# Interface edits in a minibinder against a Cytophagales SatD protein

The target was a SatD family protein from Cytophagales, possibly a single domain of it, and the binder was a 93-residue helical minibinder.

Target sequence: MKSNSKNYYILMADIIGSSRQPGGKLMEAFKAVVEEVNKKCHYQLLSPLTITLGDEFQGVVADLAAGLQVMVALEELIVLHNKPFSLRYVINYGPIDTPVNTAKAHAMLGNGLTQAREMLEQVKKDKGNRYKLEPGNTQQHKMLERALLLYQSLVDAWKPADSLLISTFLQNPDYKVVAGKLGKVRSLMWKREKSLKIKEYIAARELLHLIAAA

Starting binder sequence: MSKVEELEQLAEEVERTTDRDEALILFKFFEAVAGRYAERNDIDLSQFDRQRDRYEEVQRDPDPHDELLEILREFFRLIDRFEAERRRRRRRR

Co-folded model of the target and the binder:
């Protein structure tokens, strides 16, 4: 049988704990982050992130590096806006049998999408892990698993009270500039840069990109 | 293969395809490579905002192919300008 099937990188995510009765304000915050990422990551998305069933989204990304860029952008926007939720993510490389919809990630079929949804269910069962990737390359997969473990440990250690400080550092990771922006003493900002592990976060973020781009 | 060579190859694929959905997805791959080009050359993505906005309109068009080609041509005009500027900066350095 003739098929238009091609392999794509599929990104799916959902709100951790959303099955317990997410509120309207939570859903508005979730929708806002998705809309902002679709704008910010236009060049990484073949099909924009589209909310399905209210508490999850799916999308198609250009390549593995693009998928990780979108994930990082989501994590950083959640911090920037001090959003009261966390996401769990999957990236699966697999077939989509229908045309990819560049306007929104709907009306698509294929085993790549089925497998990505199964992976999302698997992450729900694996307490403490927020990421599951199947990049189609065994060595890349092993490296990304380890790099994501480190990445997650840095992000998950941050506290909501530090949201403004962290986001200011991420916009410009020069403690002298951060001190100026926040009206704080430079030596204090250097100390906070170290305690928040800003340089380690930036290194982990770069490591994800380097592995995915290799 | 350089990013410019990848862009040229993808633009040729868009030009050759007659299927609407295929042309749109090939164009999205072109945009992804253009984003990588901009990133590697420290070009602000806002330089491509006009072309991005045109694409957002054209993907709703039942017959987008001619407009997609116009958008591709505008991308290459911008890229040629950036490449010429890079050559001038190298000579001065």
């Amino acid at each position: 049988m003739k098929s238009n099937s091609k392999n794509y990188y599929i990104l799916m995510a959902d709100i951790i704990g959303s099955s317990r009765q997410p509120g309207g304000k939570l859903m508005e915050a979730f929708k806002a982050v998705v809309e902002e990422v679709n704008k910010k990551c236009h060049y990484q998305l073949l099909s924009p992130l589209t909310i399905t069933l209210g508490d999850e989204f799916q999308g198609v990304v250009a390549d593995l590096a693009a998928g990780l860029q979108v994930m990082v952008a989501l994590e950083e926007l959640i911090v920037l806006h001090n959003k009261p939720f966390s996401l769990r993510y999957v990236i699966n490389y697999g077939p989509i049998d229908t045309p990819v919809n560049t306007a929104k990630a709907h009306a698509m079929l294929g085993n790549g999408l089925t497998q990505a949804r199964e992976m999302l269910e698997q992450v729900k069962k694996d307490k403490g892990n927020r990421y599951k990737l199947e990049p189609g390359n065994t060595q890349q997969h092993k490296m990304l698993e380890r790099a994501l473990l480190l990445y997650q440990s840095l992000v998950d250690a941050w506290k909501p009270a530090d949201s403004l400080l962290i986001s200011t550092f991420l916009q410009n990771p020069d403690y002298k500039v951060v001190a100026g922006k926040l009206g704080k003493v430079r030596s204090l900002m250097w100390k906070r840069e170290k305690s928040l592990k800003i340089k380690e976060y930036i290194a982990a973020r770069e490591l994800l990109h380097l592995i995915a781009a290799a | 293969m350089s990013k410019v060579e990848e862009l040229e190859q993808l633009a040729e694929e868009v030009e050759r395809t007659t299927d609407r959905d295929e042309a749109l997805i090939l164009f999205k791959f072109f945009e992804a490579v253009a984003g990588r080009y901009a990133e590697r050359n420290d070009i602000d993505l806002s330089q491509f905002d006009r072309q991005r906005d045109r694409y957002e309109e054209v993907q709703r068009d039942p017959d987008p192919h001619d407009e997609l080609l116009e958008i591709l041509r505008e991308f290459f005009r911008l890229i040629d300008r950036f490449e010429a500027e890079r050559r001038r900066r190298r000579r001065r350095r």

The target site comprised helical residues including His42, Tyr43 and Gln69, the strand residue Tyr8, and loop residues including Leu45, Leu46, Ala62, Asp63, Pro99, Val100, Thr102 and Ala103. The binder faced it with helices 2 and 3.

All structures and binding outcomes were computed, and none was measured. Each round edited the template, meaning the best design so far, and was compared with it.

## Round 1: p.Leu45Met

Binder Leu45, in helix 3, packed against target Tyr43. Replacing it with methionine was predicted to be harmful. Met45 still met Tyr43, so the contacts did not explain the decline, though a flexible chain may fit less snugly than branched leucine.

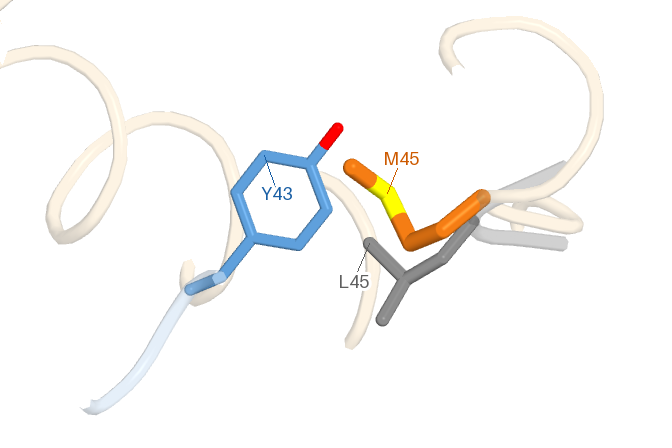
Binder p.Leu45Met beside target Tyr43, with the old side chain gray, the new one orange and target residues blue. Throughout, dashed lines are the polar contacts of just the one model drawn; the text goes by what most predictions agree on, which may be fewer bonds.

## Round 2: p.Phe48Met

Binder Phe48, also in helix 3, only grazed target Tyr43. With methionine there, computed binding went down. Met48 packed against Tyr43, but binder Lys28 lost a hydrogen bond to target His42. The phenyl ring may have supported neighboring interface residues.

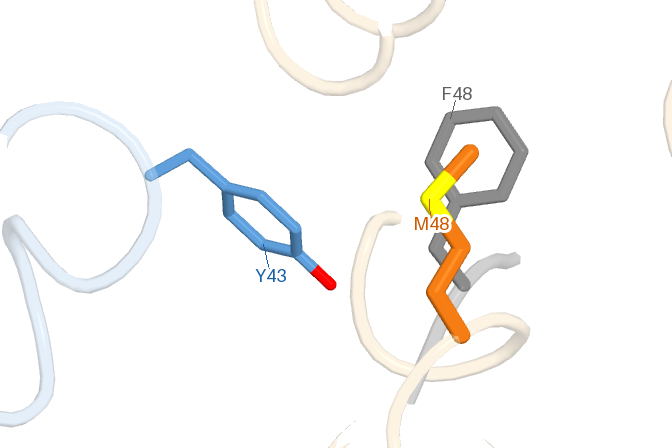
Binder p.Phe48Met with target Tyr43.

## Round 3: p.Ala32Pro

Binder Ala32, in helix 2, lightly touched target Tyr43 and Ala62. Proline was predicted to destabilize the complex severely, and no reliable binding arrangement emerged. Lacking a backbone amide hydrogen, it probably distorted the helix.

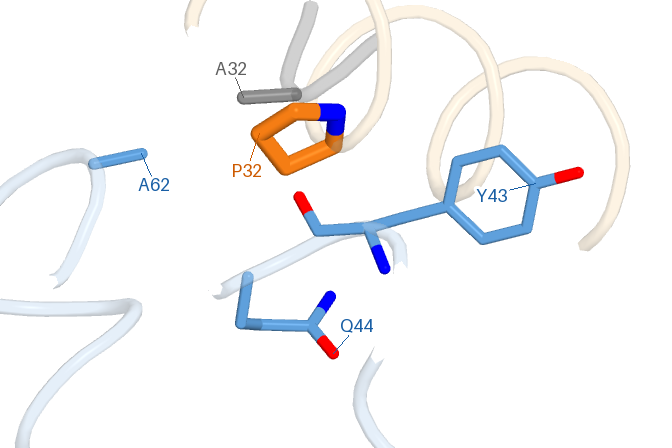
Binder p.Ala32Pro with target Tyr43, Gln44 and Ala62.

## Round 4: p.Leu24Val, p.Lys28Tyr, p.Phe29Met, p.Glu56Trp

In helix 2, binder Leu24 brushed target Thr102, and Phe29 packed against target Tyr8 and Leu46. Binder Lys28 hydrogen-bonded to target His42 and the backbone of His42 and Leu45, while lying against Leu46 and Thr102. In helix 3, Glu56 hydrogen-bonded to His42.

Together the edits were predicted to be very harmful, leaving the binder's placement uncertain. Losing the lysine's hydrogen bonds was a plausible cause, but no edit was isolated.

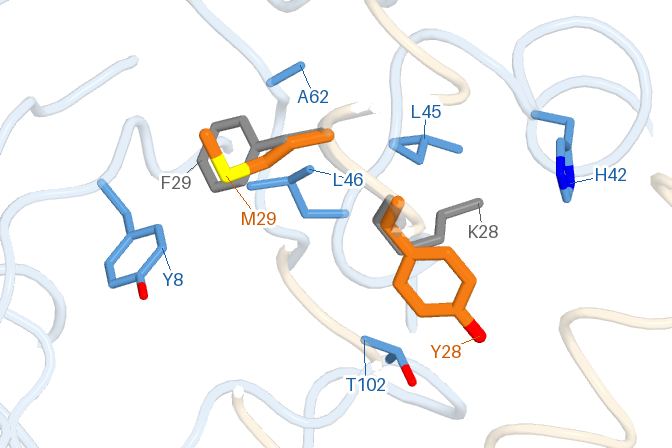
Binder p.Lys28Tyr and p.Phe29Met with target Tyr8, His42, Leu45, Leu46, Ala62 and Thr102.

## Round 5: p.Leu24Lys, p.Phe29Ala, p.Phe48Tyr, p.Glu56Tyr

Binder Leu24 and Phe48 skimmed target Thr102 and Tyr43, respectively. Phe29 rested on target Tyr8 and Leu46, and Glu56 bonded to target His42. Computed binding went down sharply for this set, with no dependable model of the complex. Alanine may have left a gap over Leu46, though the other edits could also have contributed.

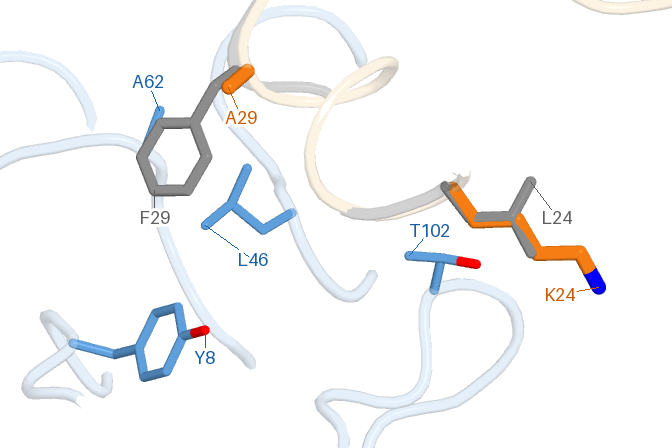
Binder p.Phe29Ala and p.Leu24Lys with target Tyr8, Leu46, Ala62 and Thr102.

## Round 6: p.Leu45His

Histidine replaced binder Leu45, which lay against target Tyr43. The edit was predicted to destabilize the complex greatly, and the binder could not be placed with confidence. A flat, polar ring was probably a poor substitute for aliphatic packing.

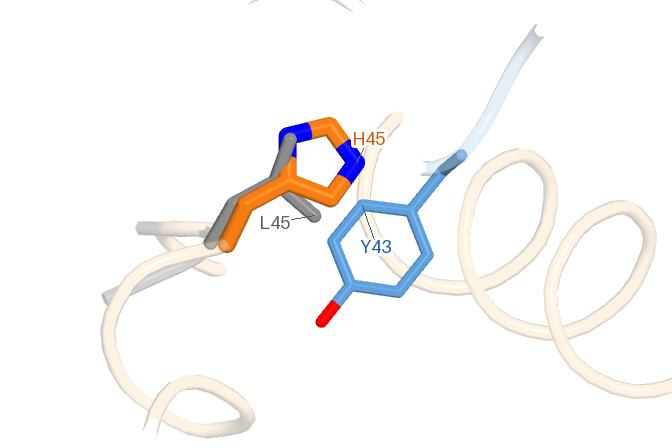
Binder p.Leu45His with target Tyr43.

## Round 7: p.Leu45Phe

The same binder leucine on target Tyr43 became phenylalanine. This was predicted to be highly harmful and gave no trustworthy arrangement. Because methionine and phenylalanine are both nonpolar, the position seemed to depend on leucine's shape as well as its hydrophobicity.

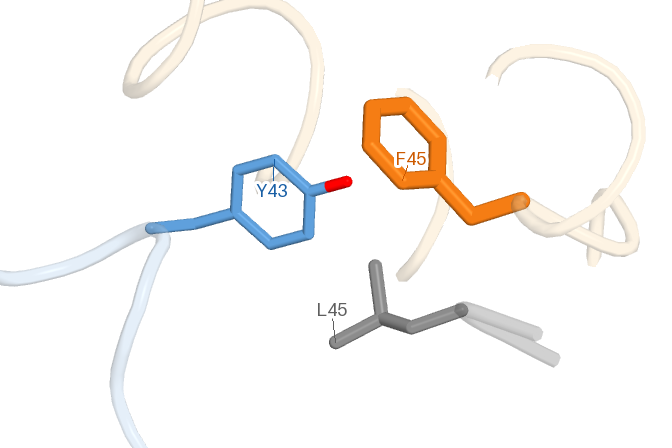
Binder p.Leu45Phe with target Tyr43.

## Round 8: p.Phe48Glu

Glutamate took the place of binder Phe48, at the edge of target Tyr43. Computed binding went down steeply, and the docking became unreliable. A carboxylate likely disrupted nonpolar packing more than methionine had, perhaps within the binder itself.

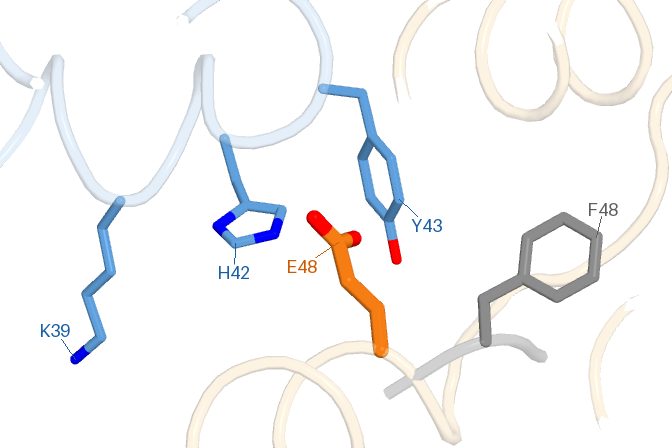
Binder p.Phe48Glu with target Lys39, His42 and Tyr43.

## Round 9: p.Lys28Glu

This edit reversed the charge of binder Lys28, which bonded to target His42 and the backbone of His42 and Leu45. It was predicted to destabilize the complex heavily, with no well-defined binding mode. Backbone carbonyls need hydrogen-bond donors, and a charged glutamate side chain would probably repel them instead.

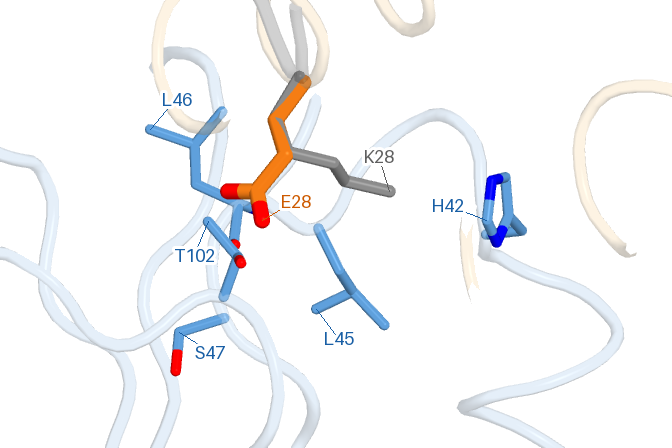
Binder p.Lys28Glu with target His42, Leu45, Leu46, Ser47 and Thr102.

## Round 10: p.Asp21Glu, p.Ile25Met, p.Phe29Met, p.Glu31Arg

Along helix 2, binder Asp21 touched target Pro99, Ile25 touched Leu46 and Val100, and Phe29 touched Tyr8 and Leu46. Binder Glu31 hydrogen-bonded to target His42 and packed against it and Tyr43.

The combination was predicted to be very harmful, and no convincing complex formed in the model. Charge reversal beside His42 was one possible cause among several. The starting design therefore remained the template.

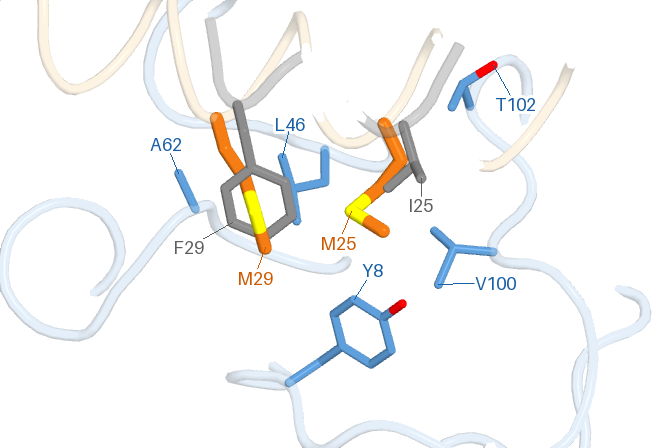
Binder p.Ile25Met and p.Phe29Met with target Tyr8, Leu46, Ala62, Val100 and Thr102.

## Round 11: p.Arg52Val

Binder Arg52, in helix 3, leaned on target His42. Valine was predicted to stabilize the complex and entered the template. Val52 packed against both His42 and Tyr43, suggesting that a compact, branched hydrophobe suited these rings better than a long, charged chain.

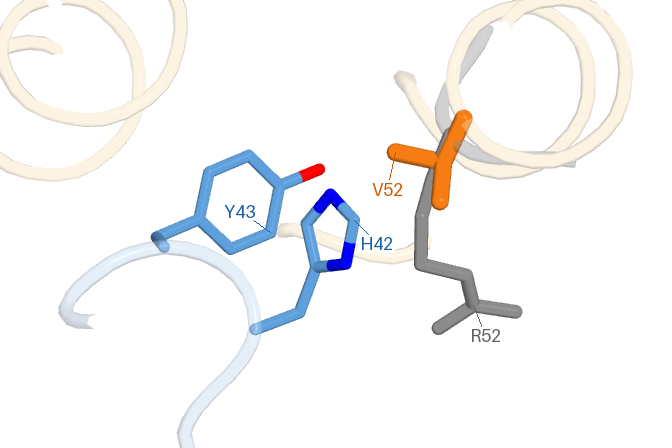
Binder p.Arg52Val with target His42 and Tyr43.

## Round 12: p.Val52Ala

Binder Val52, lying on target His42 and Tyr43, was trimmed to alanine. Computed binding went down, so valine stayed. Ala52 reached only His42, and binder Gln59 lost its packing against target Thr102. A methyl group was apparently too short to span both rings.

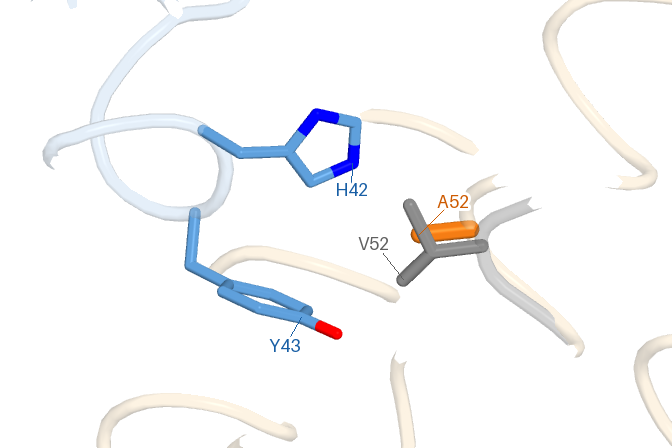
Binder p.Val52Ala with target His42 and Tyr43.

## Round 13: p.Ile25Leu

In this template, binder Ile25 packed against target Leu46, Val100 and Thr102. Its isomer leucine was predicted to be helpful and was carried forward. Leu25 kept those partners and added target Tyr8, while binder Lys28 gained a hydrogen bond to the His42 backbone. Branching farther from the main chain probably let leucine fill this largely nonpolar patch better.

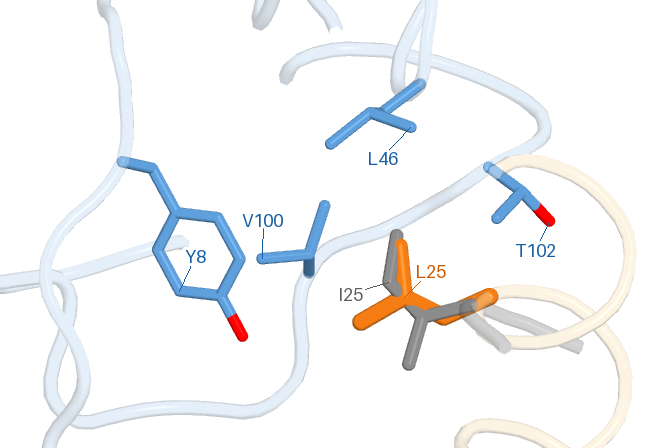
Binder p.Ile25Leu with target Tyr8, Leu46, Val100 and Thr102.

## Round 14: p.Val52Ala

Alanine again replaced binder Val52 on target His42 and Tyr43, now alongside Leu25. The edit was predicted to destabilize the complex and was dropped. Contact with Tyr43 disappeared again, supporting the inference that valine's reach mattered.

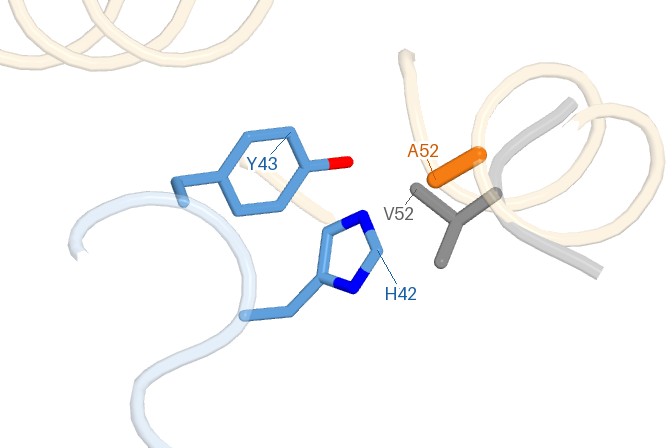
Binder p.Val52Ala with target His42 and Tyr43.

## Round 15: p.Lys28Arg, p.Phe29Met, p.Ala34Ile, p.Glu56Tyr

Binder Lys28 bonded to target His42 and the backbone of His42 and Leu45, and Phe29 covered target Tyr8 and Leu46. Binder Ala34, in helix 2, had no steady target contact, and Glu56 by now only grazed His42. With these edits computed binding went up, and all joined the template.

Arg28 kept the backbone bonds and the packing on Leu46 and Thr102, but lost the other bond to His42. Met29 retained only Leu46, and Ile34 brushed target Tyr43. Tyr56 both hydrogen-bonded to His42 and packed against it.

Elsewhere, binder Tyr55 gave up its bond to Thr102 and packed on His42, Gln59 switched its bond to the Thr102 backbone, and Asp21 left target Pro99. Fuller enclosure of His42 may have helped, but no single edit could be credited. Met29 and Tyr56 had each appeared in sets predicted to be harmful, so context evidently mattered.

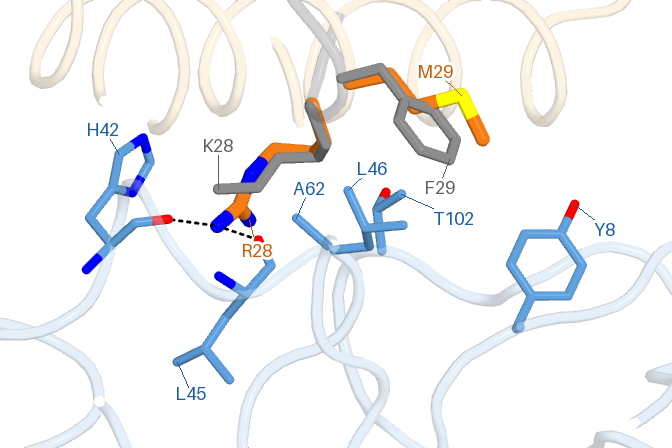
Binder p.Lys28Arg and p.Phe29Met with target Tyr8, His42, Leu45, Leu46, Ala62 and Thr102.

## Round 16: p.Arg28Ser, p.Leu45Tyr, p.Val52Arg, p.Tyr55Phe

Binder Arg28 bonded to the backbone of target His42 and Leu45. Binder Leu45 packed on target Tyr43, Tyr55 on His42, and Val52 on both. The set was predicted to be strongly harmful and was discarded.

Ser28 bonded to the backbone of target Leu45 and Leu46 but lost His42 and Thr102. Tyr45 stayed on Tyr43 and added a bond to target Gln44. Arg52 lost Tyr43, and Phe55 only skimmed His42 and Thr102. Looser contact around His42 and Tyr43 probably outweighed the new bonds, though the individual effects were not separable.

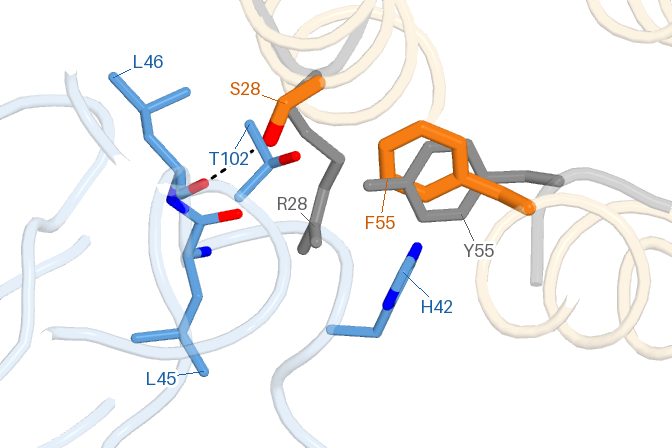
Binder p.Arg28Ser and p.Tyr55Phe with target His42, Leu45, Leu46 and Thr102.

## Final design and target preferences

The best design came from round 15 and carried p.Ile25Leu, p.Lys28Arg, p.Phe29Met, p.Ala34Ile, p.Arg52Val and p.Glu56Tyr. Its interface was modelled with confidence, and its computed binding was far above that of the starting design.

Final binder sequence: MSKVEELEQLAEEVERTTDRDEALLLFRMFEAVIGRYAERNDIDLSQFDRQVDRYYEVQRDPDPHDELLEILREFFRLIDRFEAERRRRRRRR

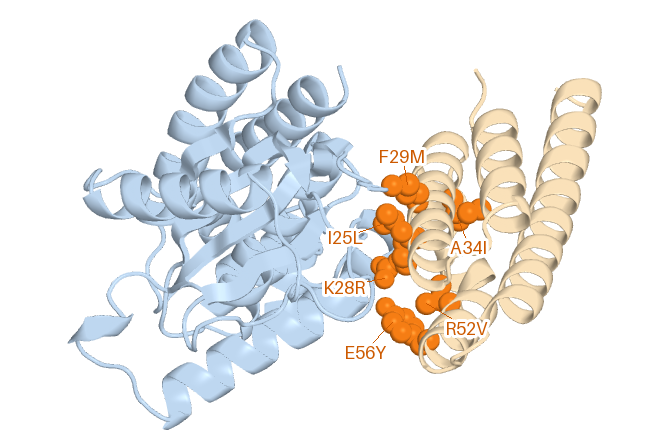
The final complex, with the target pale blue, the binder pale orange and side chains that differ from the start as orange spheres.

The predictions favored close packing around target His42 and Tyr43, with leucine at binder position 45 and valine at 52, joined in the best design by Glu31, Tyr55 and Tyr56. On the patch around target Leu46, they favored leucine at binder position 25, with a sizable hydrophobe retained at 29. Position 28 appeared to need a long, positively charged donor for the backbone of target His42 and Leu45.

Binder Arg36 formed a salt bridge with target Asp63 and a hydrogen bond with Gln69, and binder Gln59 bonded to target Thr102, but neither position was varied. The predictions argued against an acid at binder position 28, proline at 32, rings or methionine at 45, methionine or glutamate in place of Phe48, and alanine or arginine at 52.